Designing a minibinder against a Flavobacterium N-acetyltransferase

A lysine stood out at this site on a Flavobacterium N-acetyltransferase, projecting from a helix among hydrophobic side chains beside an exposed strand. The structures and binding effects described here were model predictions, and experiments might show otherwise.

Target: MFQFMFDNKERFKLFFPQTLELNSTLEKTVAYIAIKNKEIEEKSNFTFAIRNKIHNEIVGLIIIKKIDWVSCQGELAYCIGLEEQGRGLTSFAVKKMTQFAFEKLKLKTLHIIAHKTNLGSVKVAENNEFIWQKTLLREFTPTNQAPLDMELYELRK

Starting binder, 75 residues: MKKRFWIGFFPSIEKASPKVRKLWDKLEKAIDEFAEENDLPPYGIVIGLFGVNDEEIEEDIEEGFRELEELKKKR

That lysine, target K96, formed a salt bridge with binder E67, while the backbones of binder W6 and G8 paired with target R51 and A49. Below, substituted residues belong to the binder and their partners to the target. Each candidate was compared with the parent sequence, the best design up to that point.

1. K3→E, E28→L and E67→L changed residues that had bridged to E84, rested against K53 and bridged to K96, respectively. Predicted stability was about the same, so the parent sequence stayed. Binder E3 found R87 but sat near the like-charged E84, L28 still met K53, and L67 lost its partner. Gains and losses may have cancelled.

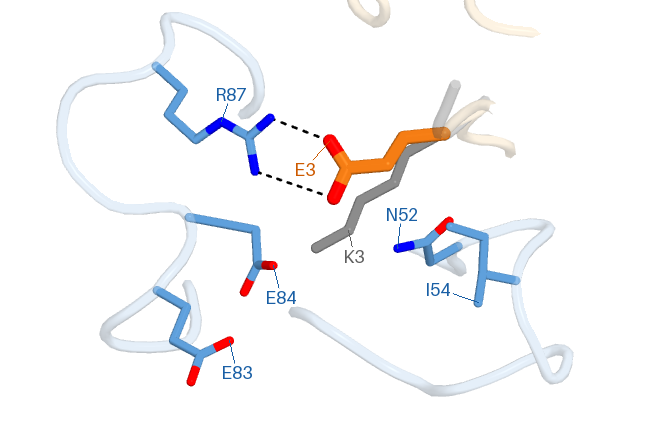
K3→E with target I54, E84 and R87; close-ups show old side chains in gray, new ones in orange and target residues in blue. Dashes in these pictures mark polar contacts in a single prediction; the description keeps to bonds found in a majority of the models.

2. F9→P replaced a ring lying against N37, I40 and F48, and Y43→N one lying against R87. The pair was predicted to stabilize the complex and was carried forward. Binder P9 retained F48, while N43 hydrogen-bonded to the R87 backbone and reached L89. Proline may have stiffened the loop, though either substitution could have been responsible.

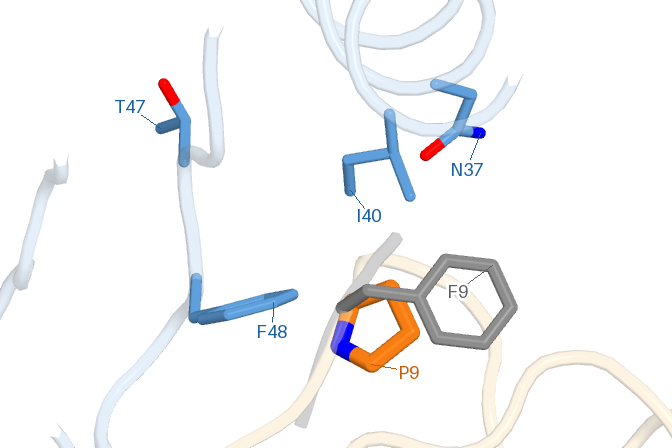
F9→P with target N37, I40 and F48.

3. F10→N, L40→I and F50→Y came next. Binder F10 had covered M1, I33, A49 and I58, L40 had no regular partner, and F50 had met F48, K96, M97 and F100. Expected to help, this candidate became the parent sequence. Binder N10 hydrogen-bonded to R51 and Y50 to the K96 backbone, while I40 stayed unengaged. Polar groups finding partners beside hydrophobic surface plausibly contributed.

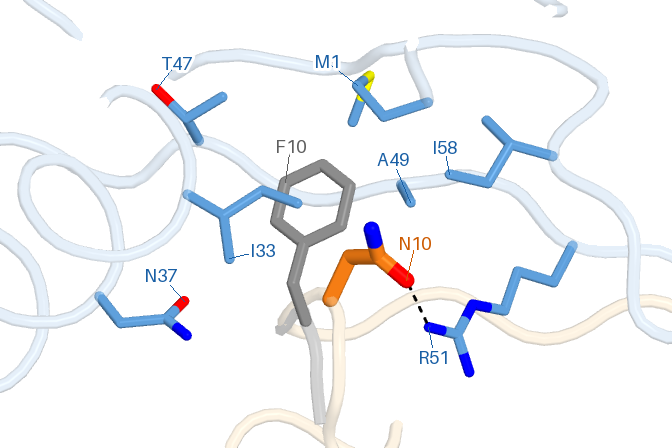
F10→N with target I33, N37, A49, R51 and I58.

4. N10→Y, E14→L and V52→K altered two partners of R51 and a valine against I40 and E41. The model predicted strong destabilization and could not place the binder reliably. Leaving target R51 without its polar partners was one possible cause.

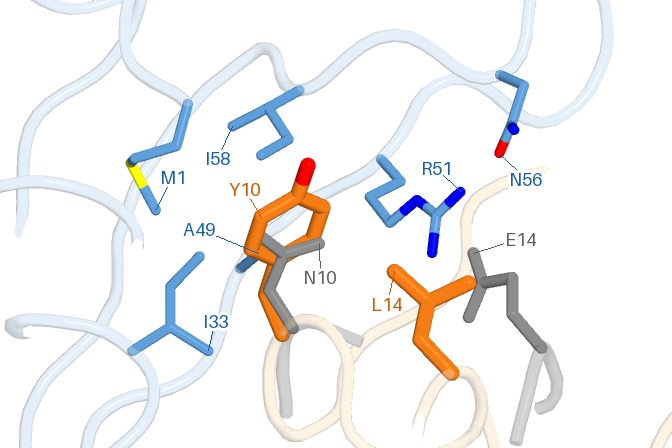
N10→Y and E14→L with target A49, R51 and I58.

5. E28→V, G44→V and V52→I changed residues that lay against K53, grazed F92, and met I40 and E41, respectively. They were predicted to stabilize the complex, and all were kept. Binder V44 now rested on F92, I52 retained E41, and V28 only brushed K53. Binder I7 also traded F48 and A93 for I50 and I62, so improved hydrophobic packing seemed a likely reason.

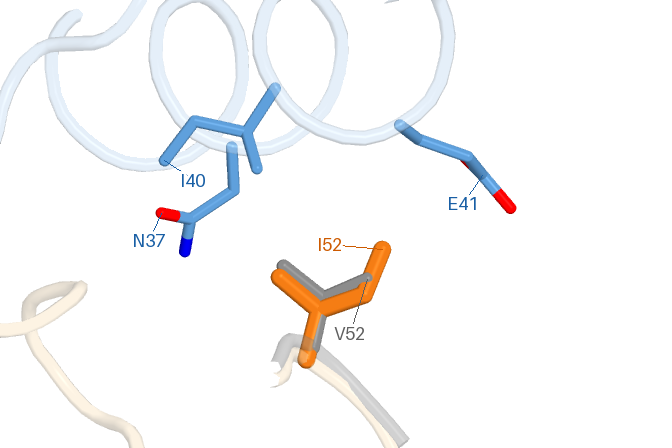
V52→I with target N37, I40 and E41.

6. D25→Y and V28→F enlarged residues that skimmed K53, and G48→A one that skimmed K96. Together they were expected to hurt badly, and no dependable binding mode emerged. Such faint original contacts did not explain the result.

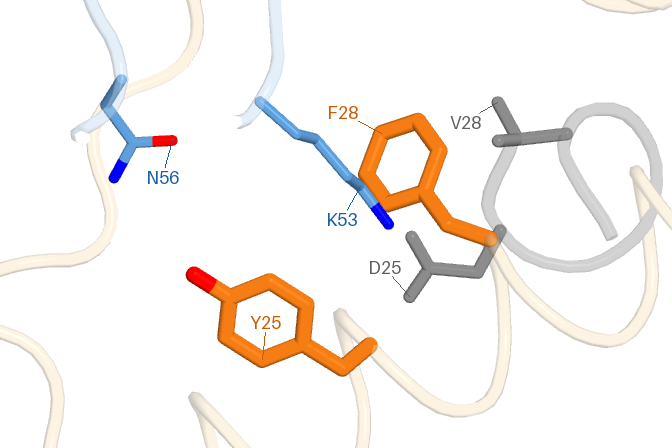
V28→F and D25→Y with target K53 and N56, overlaid on the parent pose.

7. F5→G removed a ring nestled among N52, V59, E84 and L89. It came with P9→S, at a contact with I40 and F48, and N10→S, at hydrogen bonds to N37 and R51. Predicted destabilization was severe. Binder G5 and S10 held no lasting contacts and S9 just grazed F48, suggesting the smaller residues left too much surface uncovered.

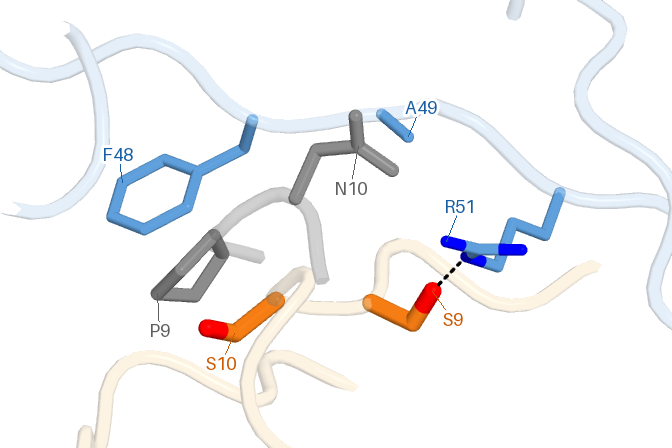
N10→S and P9→S with target F48, A49 and R51, the old binder overlaid on the new pose.

8. R4→I and I47→Q changed light contacts with R51–K53 and K96, respectively, while E14→A removed the acid paired with R51. This candidate was expected to hurt greatly, and its placement was uncertain. The missing salt bridge was the clearest suspect.

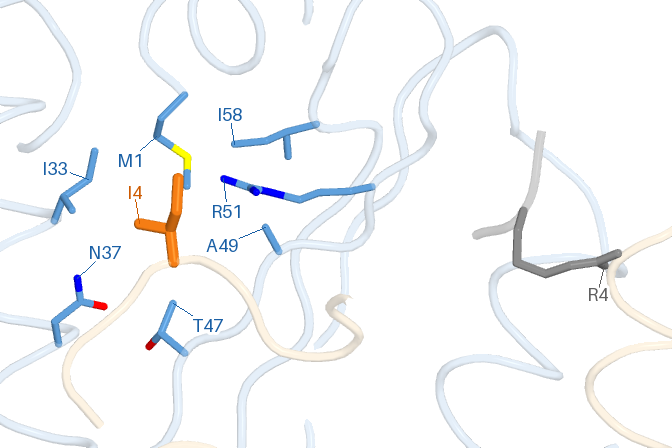
R4→I with target I33, N37, R51 and I58, overlaid on the parent pose.

9. R4→D reversed a charge that brushed R51–K53, and G8→T added a side chain where the backbone paired with A49. The complex was predicted to be much less stable. Binder D4 made a backbone hydrogen bond with K53, and T8 kept A49 while pressing on R51, but I7 left I50. Bulk at position 8 may have disturbed the strand's seating.

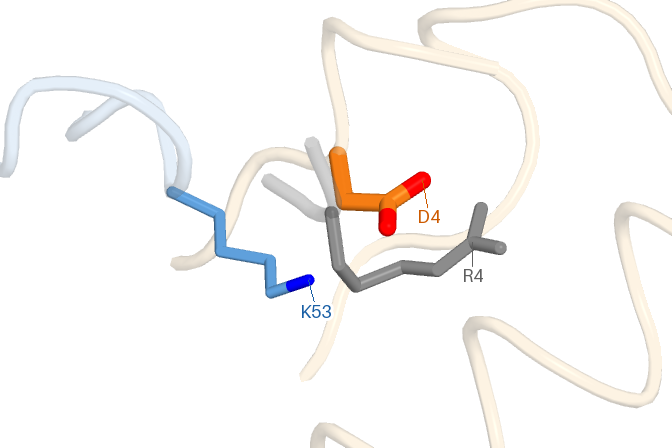
R4→D with target K53.

10. V46→N, Y50→S and E67→K changed residues that all touched K96, with V46 also covering F92 and A93, and Y50 covering F48 and F100. They were expected to hurt severely, leaving no credible pose. Lost hydrophobic cover and a lysine facing a lysine were both plausible causes.

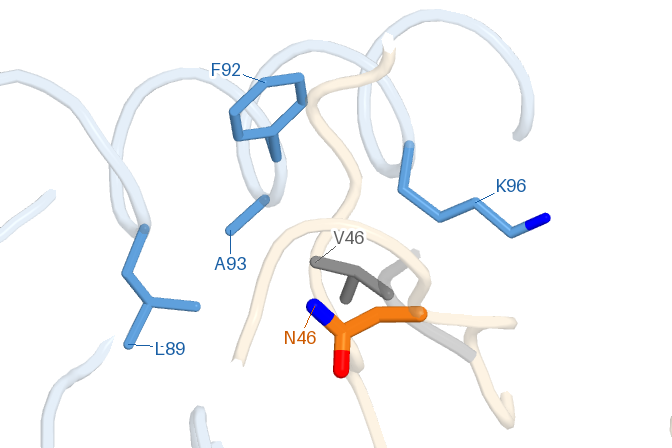
V46→N with target F92, A93 and K96, overlaid on the parent pose.

11. M1→L, K3→L and R4→M altered a free terminus, a contact with I54 and a glancing one with R51–K53. Marked destabilization was predicted. Binder L3 still met I54 and M4 lay against K53, but I7 lost I50 and M97, and V46 lost A93. The local contacts did not explain these more distant losses.

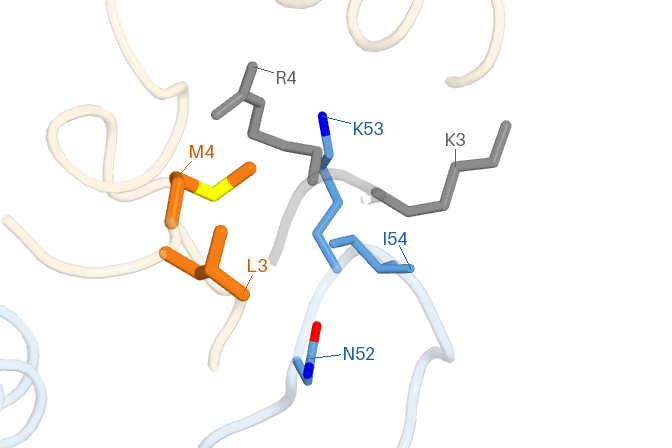
K3→L and R4→M with target N52, K53 and I54, the old binder overlaid on the new pose.

12. N43→F, G48→I and Y50→E replaced residues that met L89, grazed K96, and covered F48 and F100, respectively. This set was predicted to destabilize the complex sharply and gave no trustworthy arrangement. Glutamate probably suited the aromatic patch poorly, and isoleucine may have strained the loop.

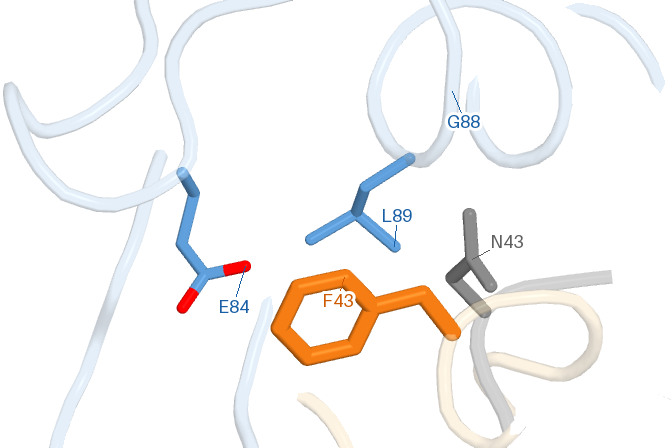
N43→F with target E84, G88 and L89, overlaid on the parent pose.

13. I7→R changed the residue tucked among I50, I62, K96 and M97, alongside V44→M at F92 and E67→K at K96. The candidate was expected to hurt considerably, and the binder could not be positioned with confidence. Positive charge in a greasy pocket next to target K96 was likely costly.

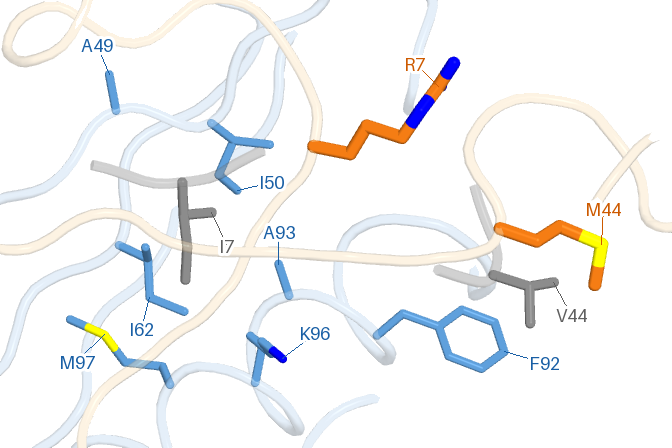
I7→R and V44→M with target I50, I62, F92, K96 and M97, overlaid on the parent pose.

14. N10→I removed the side chain hydrogen-bonded to R51, while N43→Y and I52→V restored starting residues at contacts with L89 and E41. The expected effect was neutral, and the parent sequence stood. Binder I10 covered I33, A49 and I58 and kept its backbone bond to N37. Binder Y43 spread over R87, G88, L89 and F92, and V52 disengaged. Added packing may have offset the losses.

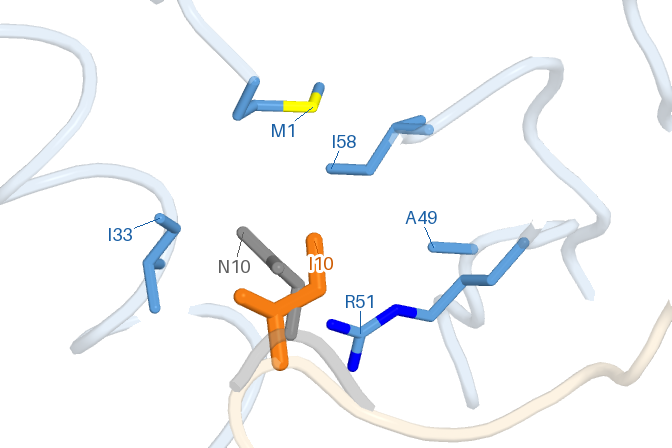
N10→I with target I33, A49, R51 and I58.

15. E14→K and E67→R reversed the acids bridging to R51 and K96. Strong destabilization was predicted, with no reliable pose. Both attractions had presumably become repulsions, although their separate costs were unknown.

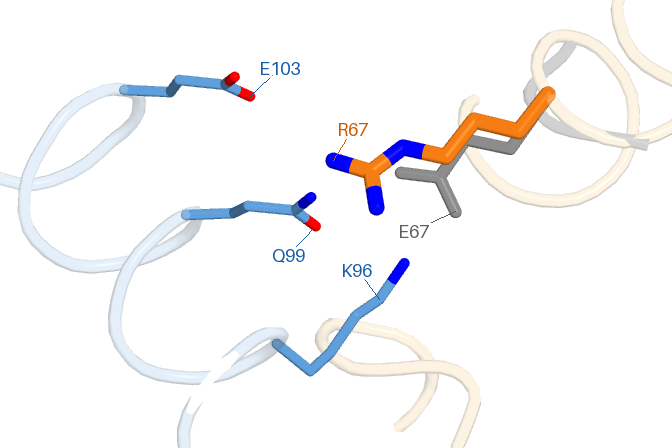
E67→R with target K96, Q99 and E103, overlaid on the parent pose.

16. K3→R, G8→E and N43→L changed residues touching I54, A49 and L89, respectively. They were expected to hurt substantially. Binder R3 bridged to E84 but approached the like-charged R87, and L43 met R87 and L89. Binder E8 paired with R51 while E14 lost that bridge and I7 left I50, again suggesting crowding at position 8.

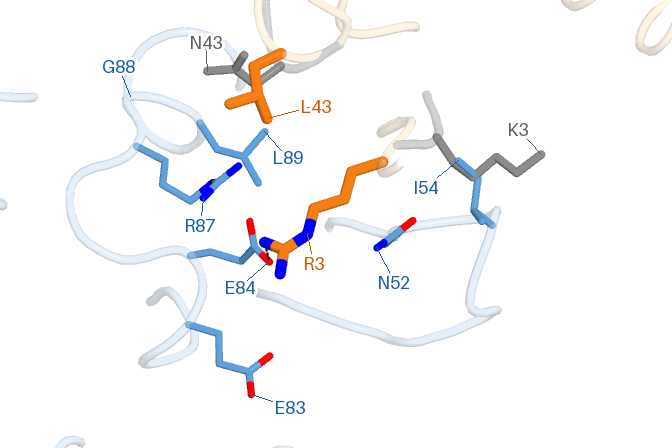
K3→R and N43→L with target I54, E84, R87 and L89.

17. F5→Y added a hydroxyl to the ring between V59 and L89, P9→S altered the contact with I40 and F48, and E14→R reversed the partner of R51. Predicted stability fell steeply, and the pose was unresolved. Repulsion from target R51 could have been responsible, leaving tyrosine's own effect unclear.

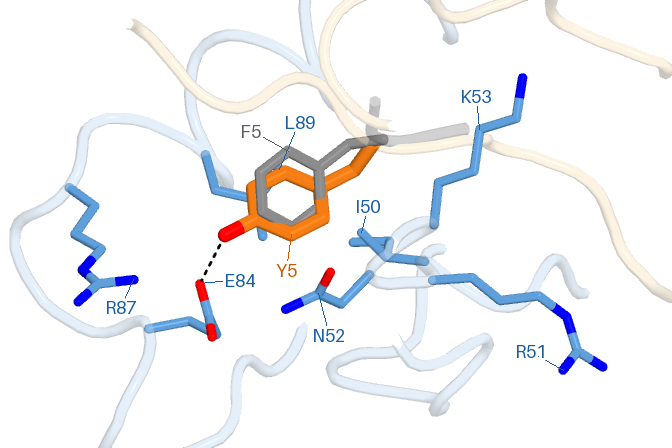
F5→Y with target N52, E84, R87 and L89.

18. F5→E put charge into the V59 and L89 pocket, G8→V enlarged the partner of A49, and Y50→F removed the hydroxyl bonded to the K96 backbone. The combination was expected to hurt heavily. The binder shifted, E5 disengaged, and both V8 and W6 lacked the strand's backbone bonds. Binder F50 packed as it had originally, implicating the other substitutions.

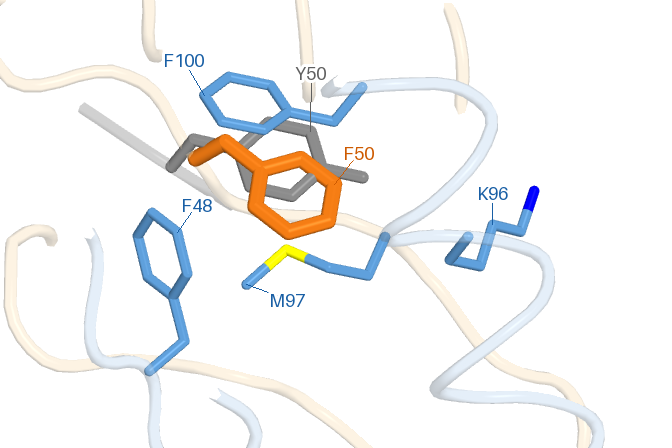
Y50→F with target F48, K96, M97 and F100.

19. R4→N, G8→V and V46→L changed residues that skimmed R51–K53, paired with A49, and covered F92, A93 and K96, respectively. A large destabilization was predicted. Binder N4 bonded to the K53 backbone and L46 kept valine's partners, but V8 pressed on R51, E14 lost its bridge, and I7 left I50. Crowding at position 8 again fitted, though it was never tested alone.

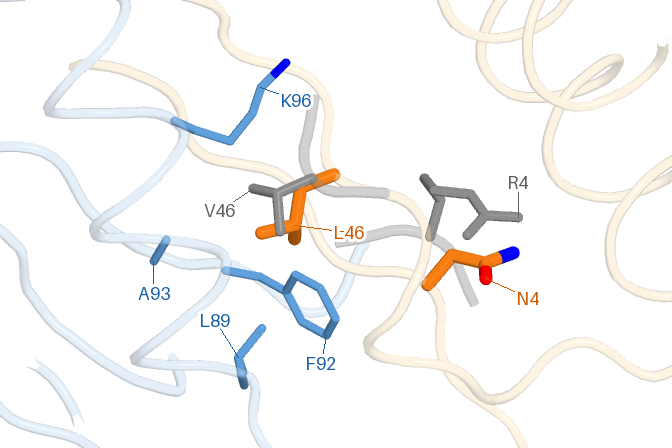
V46→L and R4→N with target L89, F92, A93 and K96.

Candidate 5 remained the best, with a confidently modelled interface and a complex predicted to be far more stable than the starting one. It carried F9→P, F10→N, E28→V, L40→I, Y43→N, G44→V, F50→Y and V52→I.

Final binder: MKKRFWIGPNPSIEKASPKVRKLWDKLVKAIDEFAEENDIPPNVIVIGLYGINDEEIEEDIEEGFRELEELKKKR

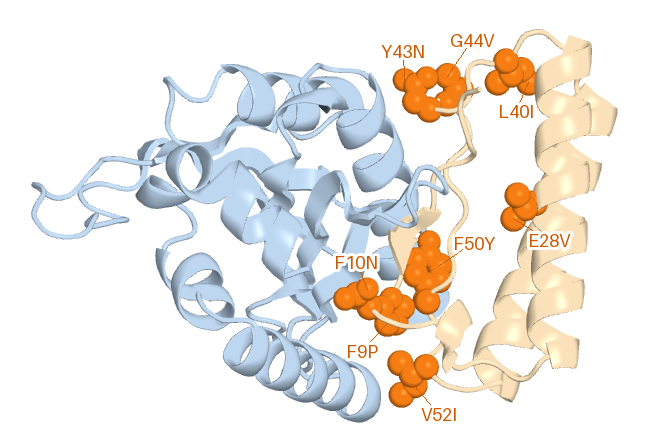
The final complex, with the target pale blue, the binder pale orange and side chains differing from the start as orange spheres.

The predictions favored a binder strand paired with target A49 and R51 through W6 and a compact G8. Hydrophobic binder side chains carried much of the interface: F5 against target V59 and L89, I7 against I50, I62 and M97, V44 and V46 over F92, and an aromatic ring at 50 against F48 and F100. Proline suited position 9, while position 10 accepted asparagine or isoleucine, and 43 asparagine or tyrosine.

They also favored an acid at binder 14 facing target R51. The acid at 67, facing target K96, appeared more dispensable, since a candidate with leucine there held level. The features to avoid, all inferred from combined substitutions, were positive charge at 14 or 67, any side chain at 8, and charged or small polar residues at the hydrophobic anchors.